A tryptophan sits amid the helices of this binding site, with greasy side chains, a row of arginines and a few acidic groups nearby. It belongs to the target, a 4'-phosphopantetheinyl transferase from Dichomitus squalens. All structures and effects on binding described here are computed, not measured.

Target sequence: MGILGIGVDLLHVPRIVRLIDGKTADRFARRILSEKEHLAWNAIPLADHARRAKYLAVRWSIKEAAYKAVFPLRPTWKNFTYHSLSADGQRKPWLEYHSDAPGRNLGKIHASVSHDADYVYTTVLVEAP

The starting design is a 66-residue minibinder: MKFEDFEENSEEIYKLMEKYAKENGGEDPTESEVRLFLLFFEIKVEENDDIDEEEILEELMKPMFR

Here is the predicted structure of the unmutated complex.
């Protein structure tokens, strides 16, 4: 098993919160979320501002970690879907890659997210194809 | 919308953010912060057809370094 790369990202969540007021949150979501993630985003109650902001912050951070892990391939944000822990706790979180071009293949992707206070720490390790 | 497009402009934005950070007692921006700034800059330009780019820059710099 070979390692293509590893990426990490540390994000202060209030930075995202301060940037996404009003309609800006929806535009940001449209830029960074895959179709599946966007459907889940739309299911979060509009009044639950904290949950909406955290959803975006985690997806931004994990995709930044993924981008760094596979540099210089330079995937788009929509090339990834982050799957959180399943409702029954039986399936651990994972990051899915969606190739949009021939020859852009990745091996297995390992992802982890940690939270402490106002910070999100993400790591992504990608195996060679 | 690709990471590639944002990286092509990142050096200019990095210098601007670096200058702002020094003037306000902040640390140098990271790659990820530069990409985030560029994305929100594009979003704000889309939101406002007749906006002054300098106003957008100032509007975004404050929350980035508050």
């Amino acid at each position: 098993m070979g390692i293509l790369g590893i990426g990490v990202d540390l994000l202060h969540v209030p930075r995202i919160v301060r940037l996404i007021d009003g309609k800006t949150a929806d535009r940001f979501a449209r830029r960074i979320l895959s179709e599946k993630e966007h459907l889940a985003w739309n299911a979060i109650p509009l009044a639950d501002h904290a949950r909406r902001a955290k959803y975006l912050a985690v997806r931004w951070s994990i995709k930044e970690a993924a981008y760094k892990a596979v540099f210089p391939l330079r995937p788009t944000w929509k090339n990834f879907t982050y799957h959180s822990l399943s409702a029954d706790g039986q399936r651990k979180p994972w990051l899915e890659y969606h190739s949009d071009a021939p020859g852009r293949n990745l091996g297995k992707i390992h992802a982890s997210v940690s939270h402490d206070a106002d910070y999100v720490y993400t790591t992504v390790l990608v195996e060679a194809p | 919308m690709k990471f590639e497009d944002f990286e092509e402009n990142s050096e200019e934005i990095y210098k601007l953010m670096e200058k702002y950070a020094k003037e306000n007692g902040g640390e140098d921006p990271t790659e990820s912060e530069v990409r985030l700034f560029l994305l929100f800059f594009e979003i704000k330009v889309e939101e406002n057809d007749d906006i002054d780019e300098e106003e957008i820059l100032e509007e975004l710099m404050k929350p980035m370094f508050r």

Its second helix runs along the site, flanked by the first and third. Each step modifies the parent sequence, meaning the best design so far.

## Step 1

Would Lys2Asn/Phe6Trp hurt how this binder sticks to the target? No, the prediction is for no real effect. Position 2 makes no steady contact either way. Phe6, in the first helix, rests on the target's Trp77, and tryptophan gives up that contact, suggesting it is dispensable. The parent sequence stays.

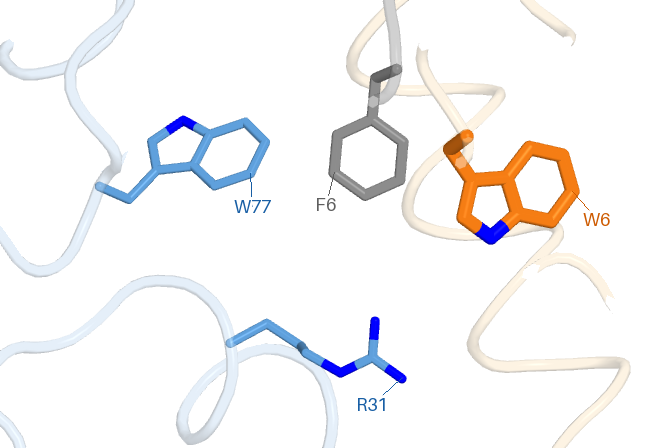
Phe6Trp near the target's Arg31 and Trp77, with the old side chain gray, the new one orange and target residues blue. Here and below, any dashes link polar atoms that lie close in one sampled model; a bond that most other predictions lack is treated as absent in the text.

## Step 2

Would Ile43Glu/Glu46Leu help or hurt the interaction? It is predicted to hurt badly. In the parent's second helix, Ile43 lies against the target's Arg27, Phe28 and Arg31, while Glu46 forms salt bridges with both arginines. The variant cannot be placed reliably, but it plausibly suffers from putting charge against an aromatic ring while removing a well-paired acid.

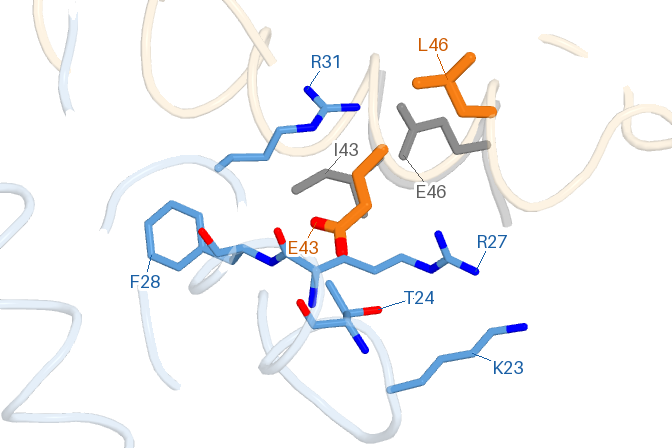
Ile43Glu/Glu46Leu laid onto the parent's pose, near the target's Arg27, Phe28 and Arg31.

## Step 3

Is binding stronger or weaker with Phe6Leu/Leu39Glu? Weaker, as modelled. Leu6 loses the target's Trp77. Mid-interface, Glu39 gains a salt bridge with the target's Arg31 and touches Trp60, but abandons leucine's contacts with Phe28 and Trp77. Burying an acid among aromatic rings probably costs more than the bridge repays.

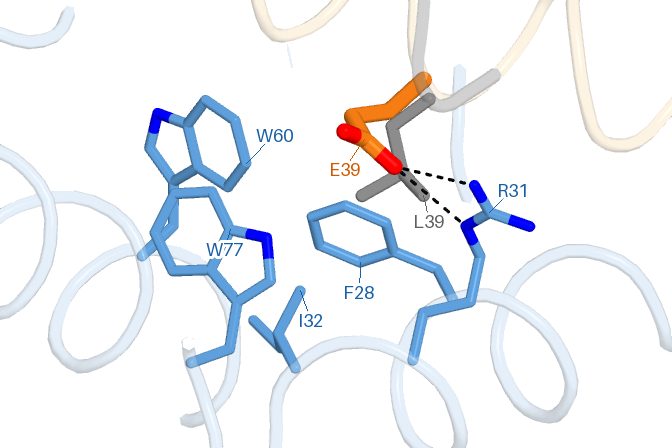
Leu39Glu among the target's Phe28, Arg31, Trp60 and Trp77.

## Step 4

Following Ser32Tyr/Phe40Asp, how does the binder compare with the parent sequence? It is expected to bind far worse. Ser32 hydrogen-bonds to the target's Asp9, Glu64 and Lys68, and Phe40 covers its Leu19, Ile20, Thr24 and Phe28. No dependable pose emerges. Tyrosine may be too bulky for the polar cluster, and aspartate too polar for the greasy patch.

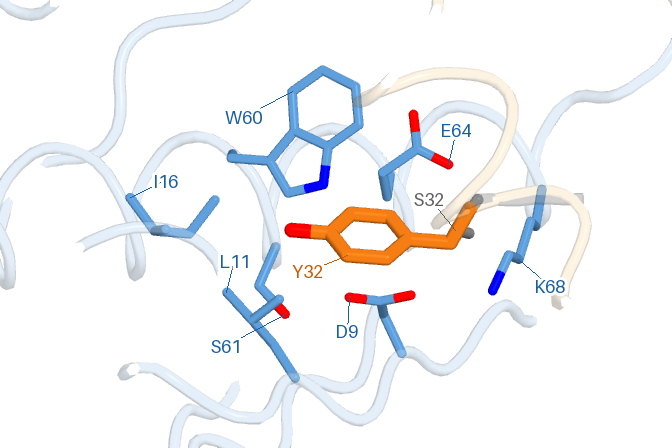
Ser32Tyr laid onto the parent's pose, near the target's Asp9, Glu64 and Lys68.

## Step 5

Good or bad for binding: Lys2Thr/Glu47Asp? Bad, by prediction. Position 2 still has no steady partner. Asp47 keeps the salt bridge to the target's Arg27 but loses glutamate's packing against it and the hydrogen bond to Thr24, so reach may matter alongside charge. Farther away, the binder's Ser32 loses its bonds to the target's Glu64 and Lys68.

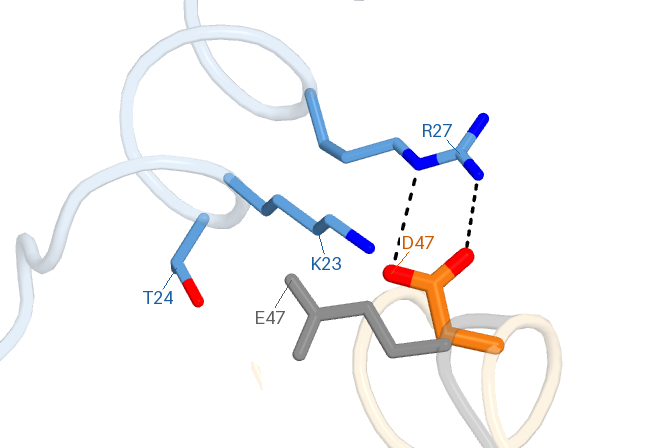
Glu47Asp beside the target's Lys23, Thr24 and Arg27.

## Step 6

Would Ile43Asp/Glu47Gln/Met64Glu hurt binding? Yes, it is predicted to. Asp43 pairs with the target's Arg27 but leaves Phe28 and Arg31, while Gln47 retains only packing against Arg27. In the third helix, Met64 lies on the target's Arg15 and Leu19, whereas glutamate there finds no lasting contact. The added acids apparently cannot make up for the lost packing and polar bonds.

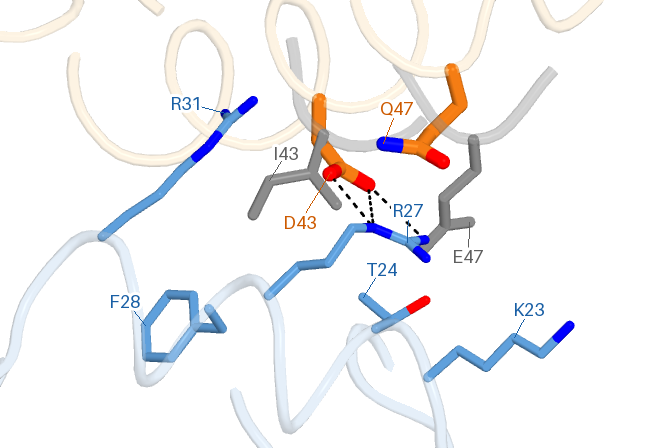
Ile43Asp/Glu47Gln near the target's Thr24, Arg27, Phe28 and Arg31.

## Step 7

Would Glu4Asp/Glu33Asp/Arg35Lys help or hurt? It should hurt, according to the model. Position 4 stays out of steady contact, Asp33 keeps the salt bridge to the target's Arg15, and Lys35 keeps the one to Glu64 while shifting from Tyr67 to Trp60. The binder's Ser32 loses its bonds to the target's Glu64 and Lys68. Preserving charge does not seem to guarantee the same fit.

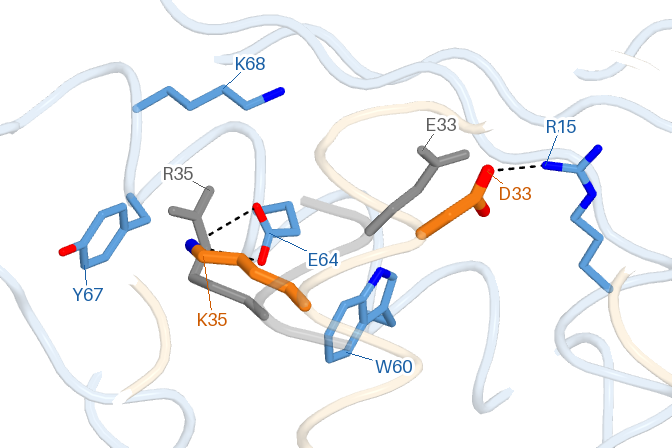
Arg35Lys/Glu33Asp near the target's Arg15, Trp60, Glu64 and Tyr67.

## Step 8

Stronger or weaker with Ser32Ala/Glu33Gln/Leu36Phe? Predicted binding is weaker. Without a hydroxyl, Ala32 loses the bonds to the target's Asp9, Glu64 and Lys68. Gln33 gives up its salt bridge and only grazes the target's Arg15. Phe36 keeps leucine's contacts with the target's Ile16, Leu19, Phe28 and Trp60, trading Arg15 for Ile20. The missing hydroxyl is a plausible cause, though it is not isolated.

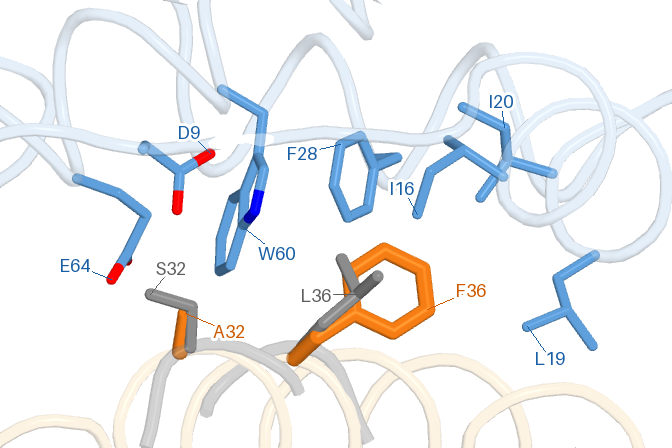
Leu36Phe/Ser32Ala among the target's Asp9, Leu19, Phe28, Trp60 and Glu64.

## Step 9

How does Phe3Leu/Asp5Asn/Leu39Phe compare with the parent sequence? It is computed to bind much worse. Leu3 loses phenylalanine's hold on the target's Tyr67 and Trp77, and position 5 makes no steady contact. Phe39 adds the target's Ile32 and Trp60 to leucine's partners, but the binder's Ser32 loses hydrogen bonds and its Arg35 ends up near the target's like-charged Lys68. The larger ring may wedge the helix out of position.

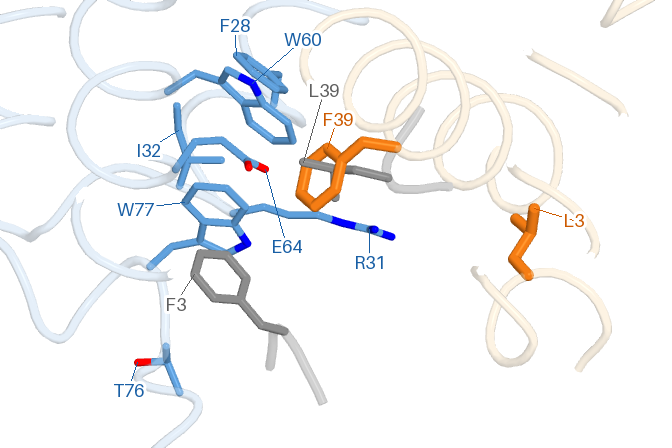
Leu39Phe/Phe3Leu near the target's Phe28, Ile32, Trp60 and Trp77.

## Step 10

Good or bad for binding: Arg35Asn/Phe40Val? Neither, in the prediction. Asn35 swaps the salt bridge to the target's Glu64 for a hydrogen bond and moves from Tyr67 to Trp60. Val40 reaches only Phe28 of the target's greasy patch. New bonds from the binder's Glu27 to the target's Arg15 and Tyr119 may compensate. Ser32 on the binder again loses the target's Glu64 and Lys68, so that loss alone need not be decisive. The parent sequence stays.

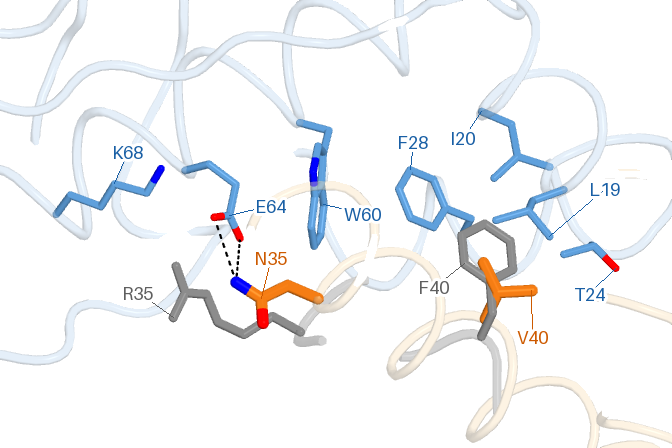
Phe40Val/Arg35Asn near the target's Leu19, Phe28, Trp60 and Glu64.

## Step 11

Would Leu39Ile/Pro63Val hurt binding? No, it should help, by prediction. Ile39 keeps the target's Phe28 and Arg31 and touches Trp60 instead of Trp77. Val63 preserves proline's contacts with the target's Arg18 and Leu19, and the binder's Met64 gains a backbone hydrogen bond with Arg18. Either a snugger hydrophobic fit or a better-seated third helix could be responsible. Both substitutions enter the parent sequence.

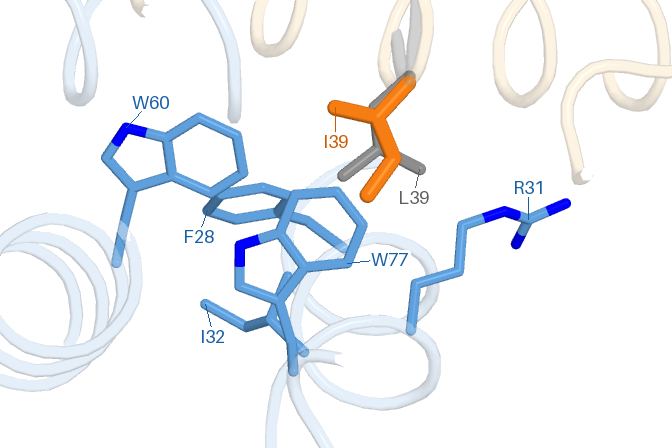
Leu39Ile among the target's Phe28, Arg31, Trp60 and Trp77.

## Step 12

Would Arg35Tyr/Ile39Leu/Met64Glu help or hurt? It is expected to hurt greatly. Tyr35 touches only the target's Trp60, losing Tyr67 and the salt bridge to Glu64. Leu39 has the same partners as isoleucine. The binder's new Glu64 pairs with the target's Arg15 but loses Leu19 and the backbone bonds to Arg15 and Arg18. The losses at positions 35 and 64 are the likelier causes.

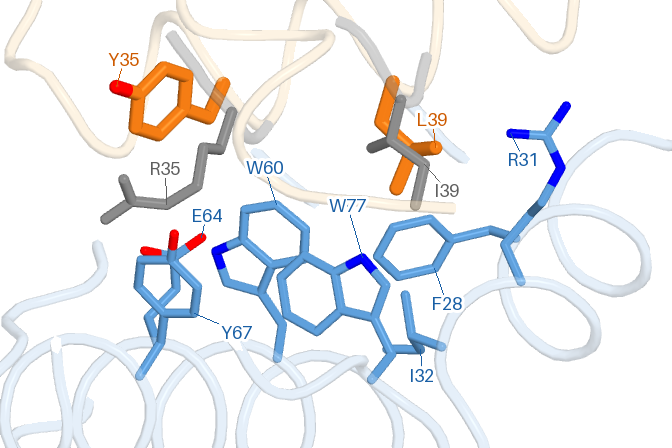
Ile39Leu/Arg35Tyr near the target's Phe28, Trp60, Glu64 and Tyr67.

## Step 13

Stronger or weaker with Phe40Trp/Val63Leu? Far weaker, as modelled. Despite its size, Trp40 keeps only the target's Leu19, losing Ile20, Thr24 and Phe28. Leu63 shifts from the target's Arg18 to Arg15, and the binder's Lys44 and Glu47 lose their hydrogen bonds to the target's Thr24. Extra bulk seems to unseat the binder.

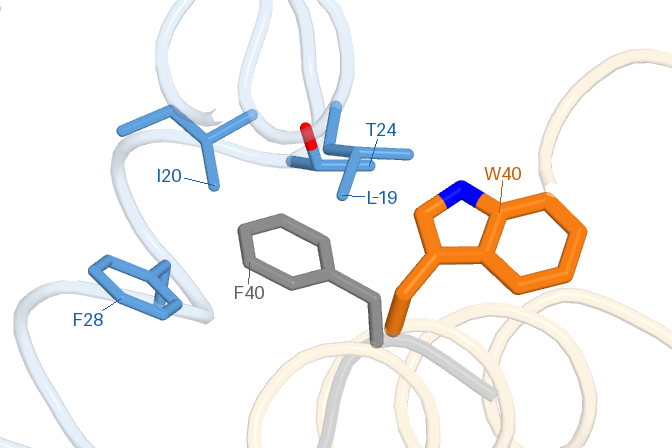
Phe40Trp beside the target's Leu19, Ile20, Thr24 and Phe28.

## Step 14

How does Glu33Leu/Phe40Val compare with the parent sequence? Its predicted binding is worse. Leu33 still touches the target's Arg15 but cannot form a salt bridge. Val40 contacts the target's Leu19 and Phe28, leaving Ile20 and Thr24. Because valine is tolerated in step 10, the cost may come from Leu33 or depend on the surrounding sequence.

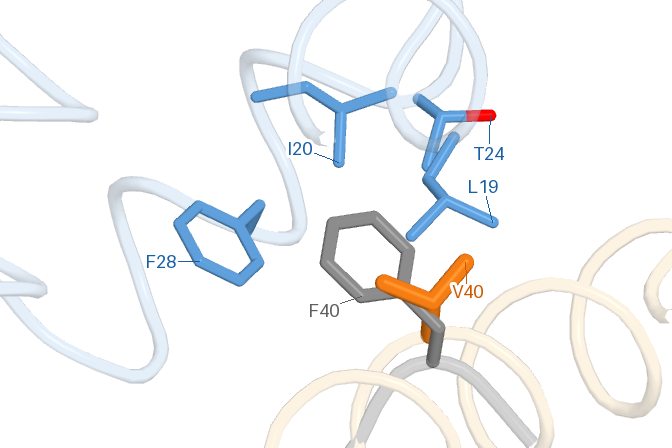
Phe40Val beside the target's Leu19, Ile20, Thr24 and Phe28.

## Step 15

Good or bad for binding: Ser32Thr/Glu47Arg/Val63Leu? Very bad, the model suggests. Thr32 keeps hydrogen bonds to the target's Asp9 and Lys68 but not Glu64. Arg47 loses the target's Thr24 and brings positive charge close to Lys23 and Arg27, probably turning attraction into repulsion. Leu63 keeps a backbone bond with the target's Arg18 but stops packing against it and Leu19.

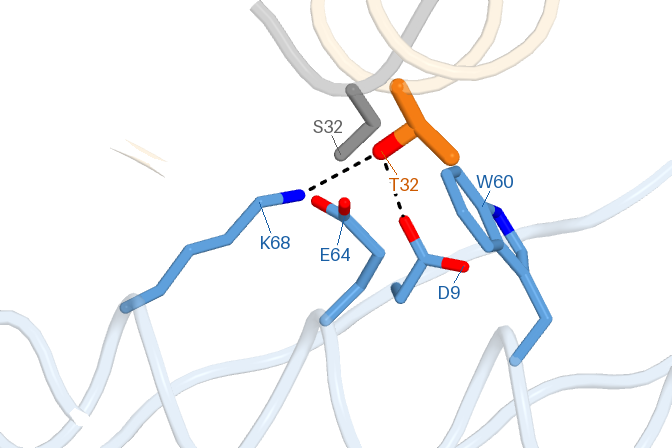
Ser32Thr among the target's Asp9, Trp60, Glu64 and Lys68.

## Step 16

Would Glu11Asp/Glu33Gln/Met64Phe hurt binding? No, it is predicted to help. Position 11 has no steady contact, and Gln33 trades its salt bridge for a glancing touch on the target's Arg15. Phe64 keeps methionine's backbone bonds to the target's Arg15 and Arg18 and its packing on Arg15 and Leu19, while the binder's Ile39 gains the target's Trp77. A flat ring may suit that surface better, though the contacts do not settle the cause. All three substitutions are kept.

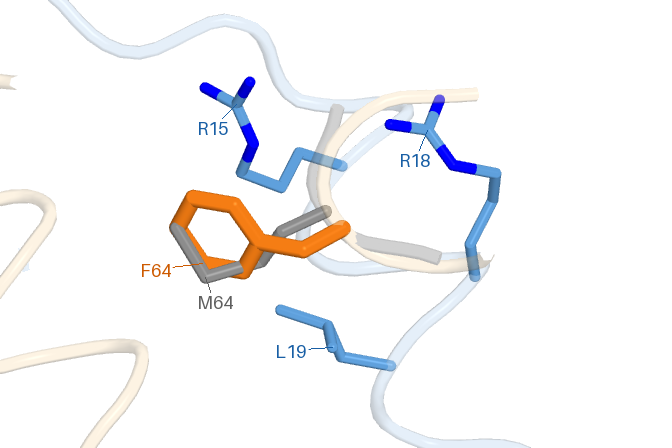
Met64Phe beside the target's Arg15, Arg18 and Leu19.

## The resulting design

The best design carries Glu11Asp/Glu33Gln/Leu39Ile/Pro63Val/Met64Phe. It has a confidently modelled interface and is predicted to bind far better than the starting design.

Final sequence: MKFEDFEENSDEIYKLMEKYAKENGGEDPTESQVRLFLIFFEIKVEENDDIDEEEILEELMKVFFR

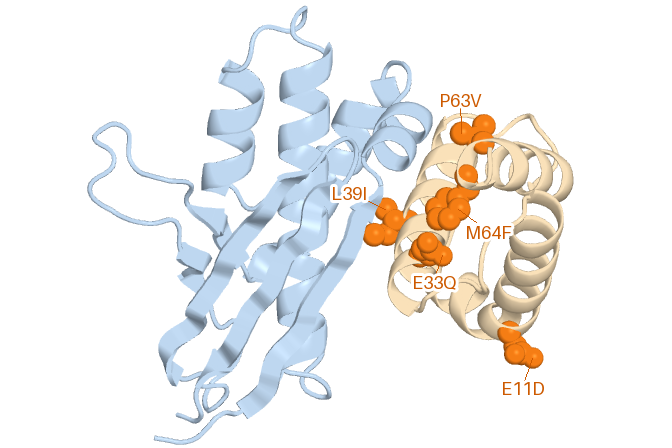
The final complex, with the target pale blue, the binder pale orange and side chains that differ from the start as orange spheres.

## What this target wants

The predictions favor a hydrophobic stripe on the binder's second helix, made of Leu36, Ile39, Phe40 and Ile43, covering the target's surface around Leu19, Phe28 and Trp60. Designs with acids at 39, 40 or 43 fare worse, as do those with larger rings at 36, 39 or 40.

At one end of the stripe, they favor a small hydroxyl, Ser32, facing the target's Asp9, Glu64 and Lys68, with the binder's Arg35 pairing with that glutamate, although asparagine can be tolerated at 35. At the other end, the binder's long acids Glu46 and Glu47 suit the target's Arg27 and Arg31, and shortening, neutralizing or reversing the charge at 47 accompanies weaker predicted binding. The salt bridge from binder position 33 appears dispensable.

On the third helix, the predictions favor compact Val63 and hydrophobic Phe64 against the target's Arg15, Arg18 and Leu19, and disfavor leucine at 63 or glutamate at 64. Since every step combines substitutions, these preferences are inferences, but they consistently caution against trading close hydrophobic packing for an extra salt bridge.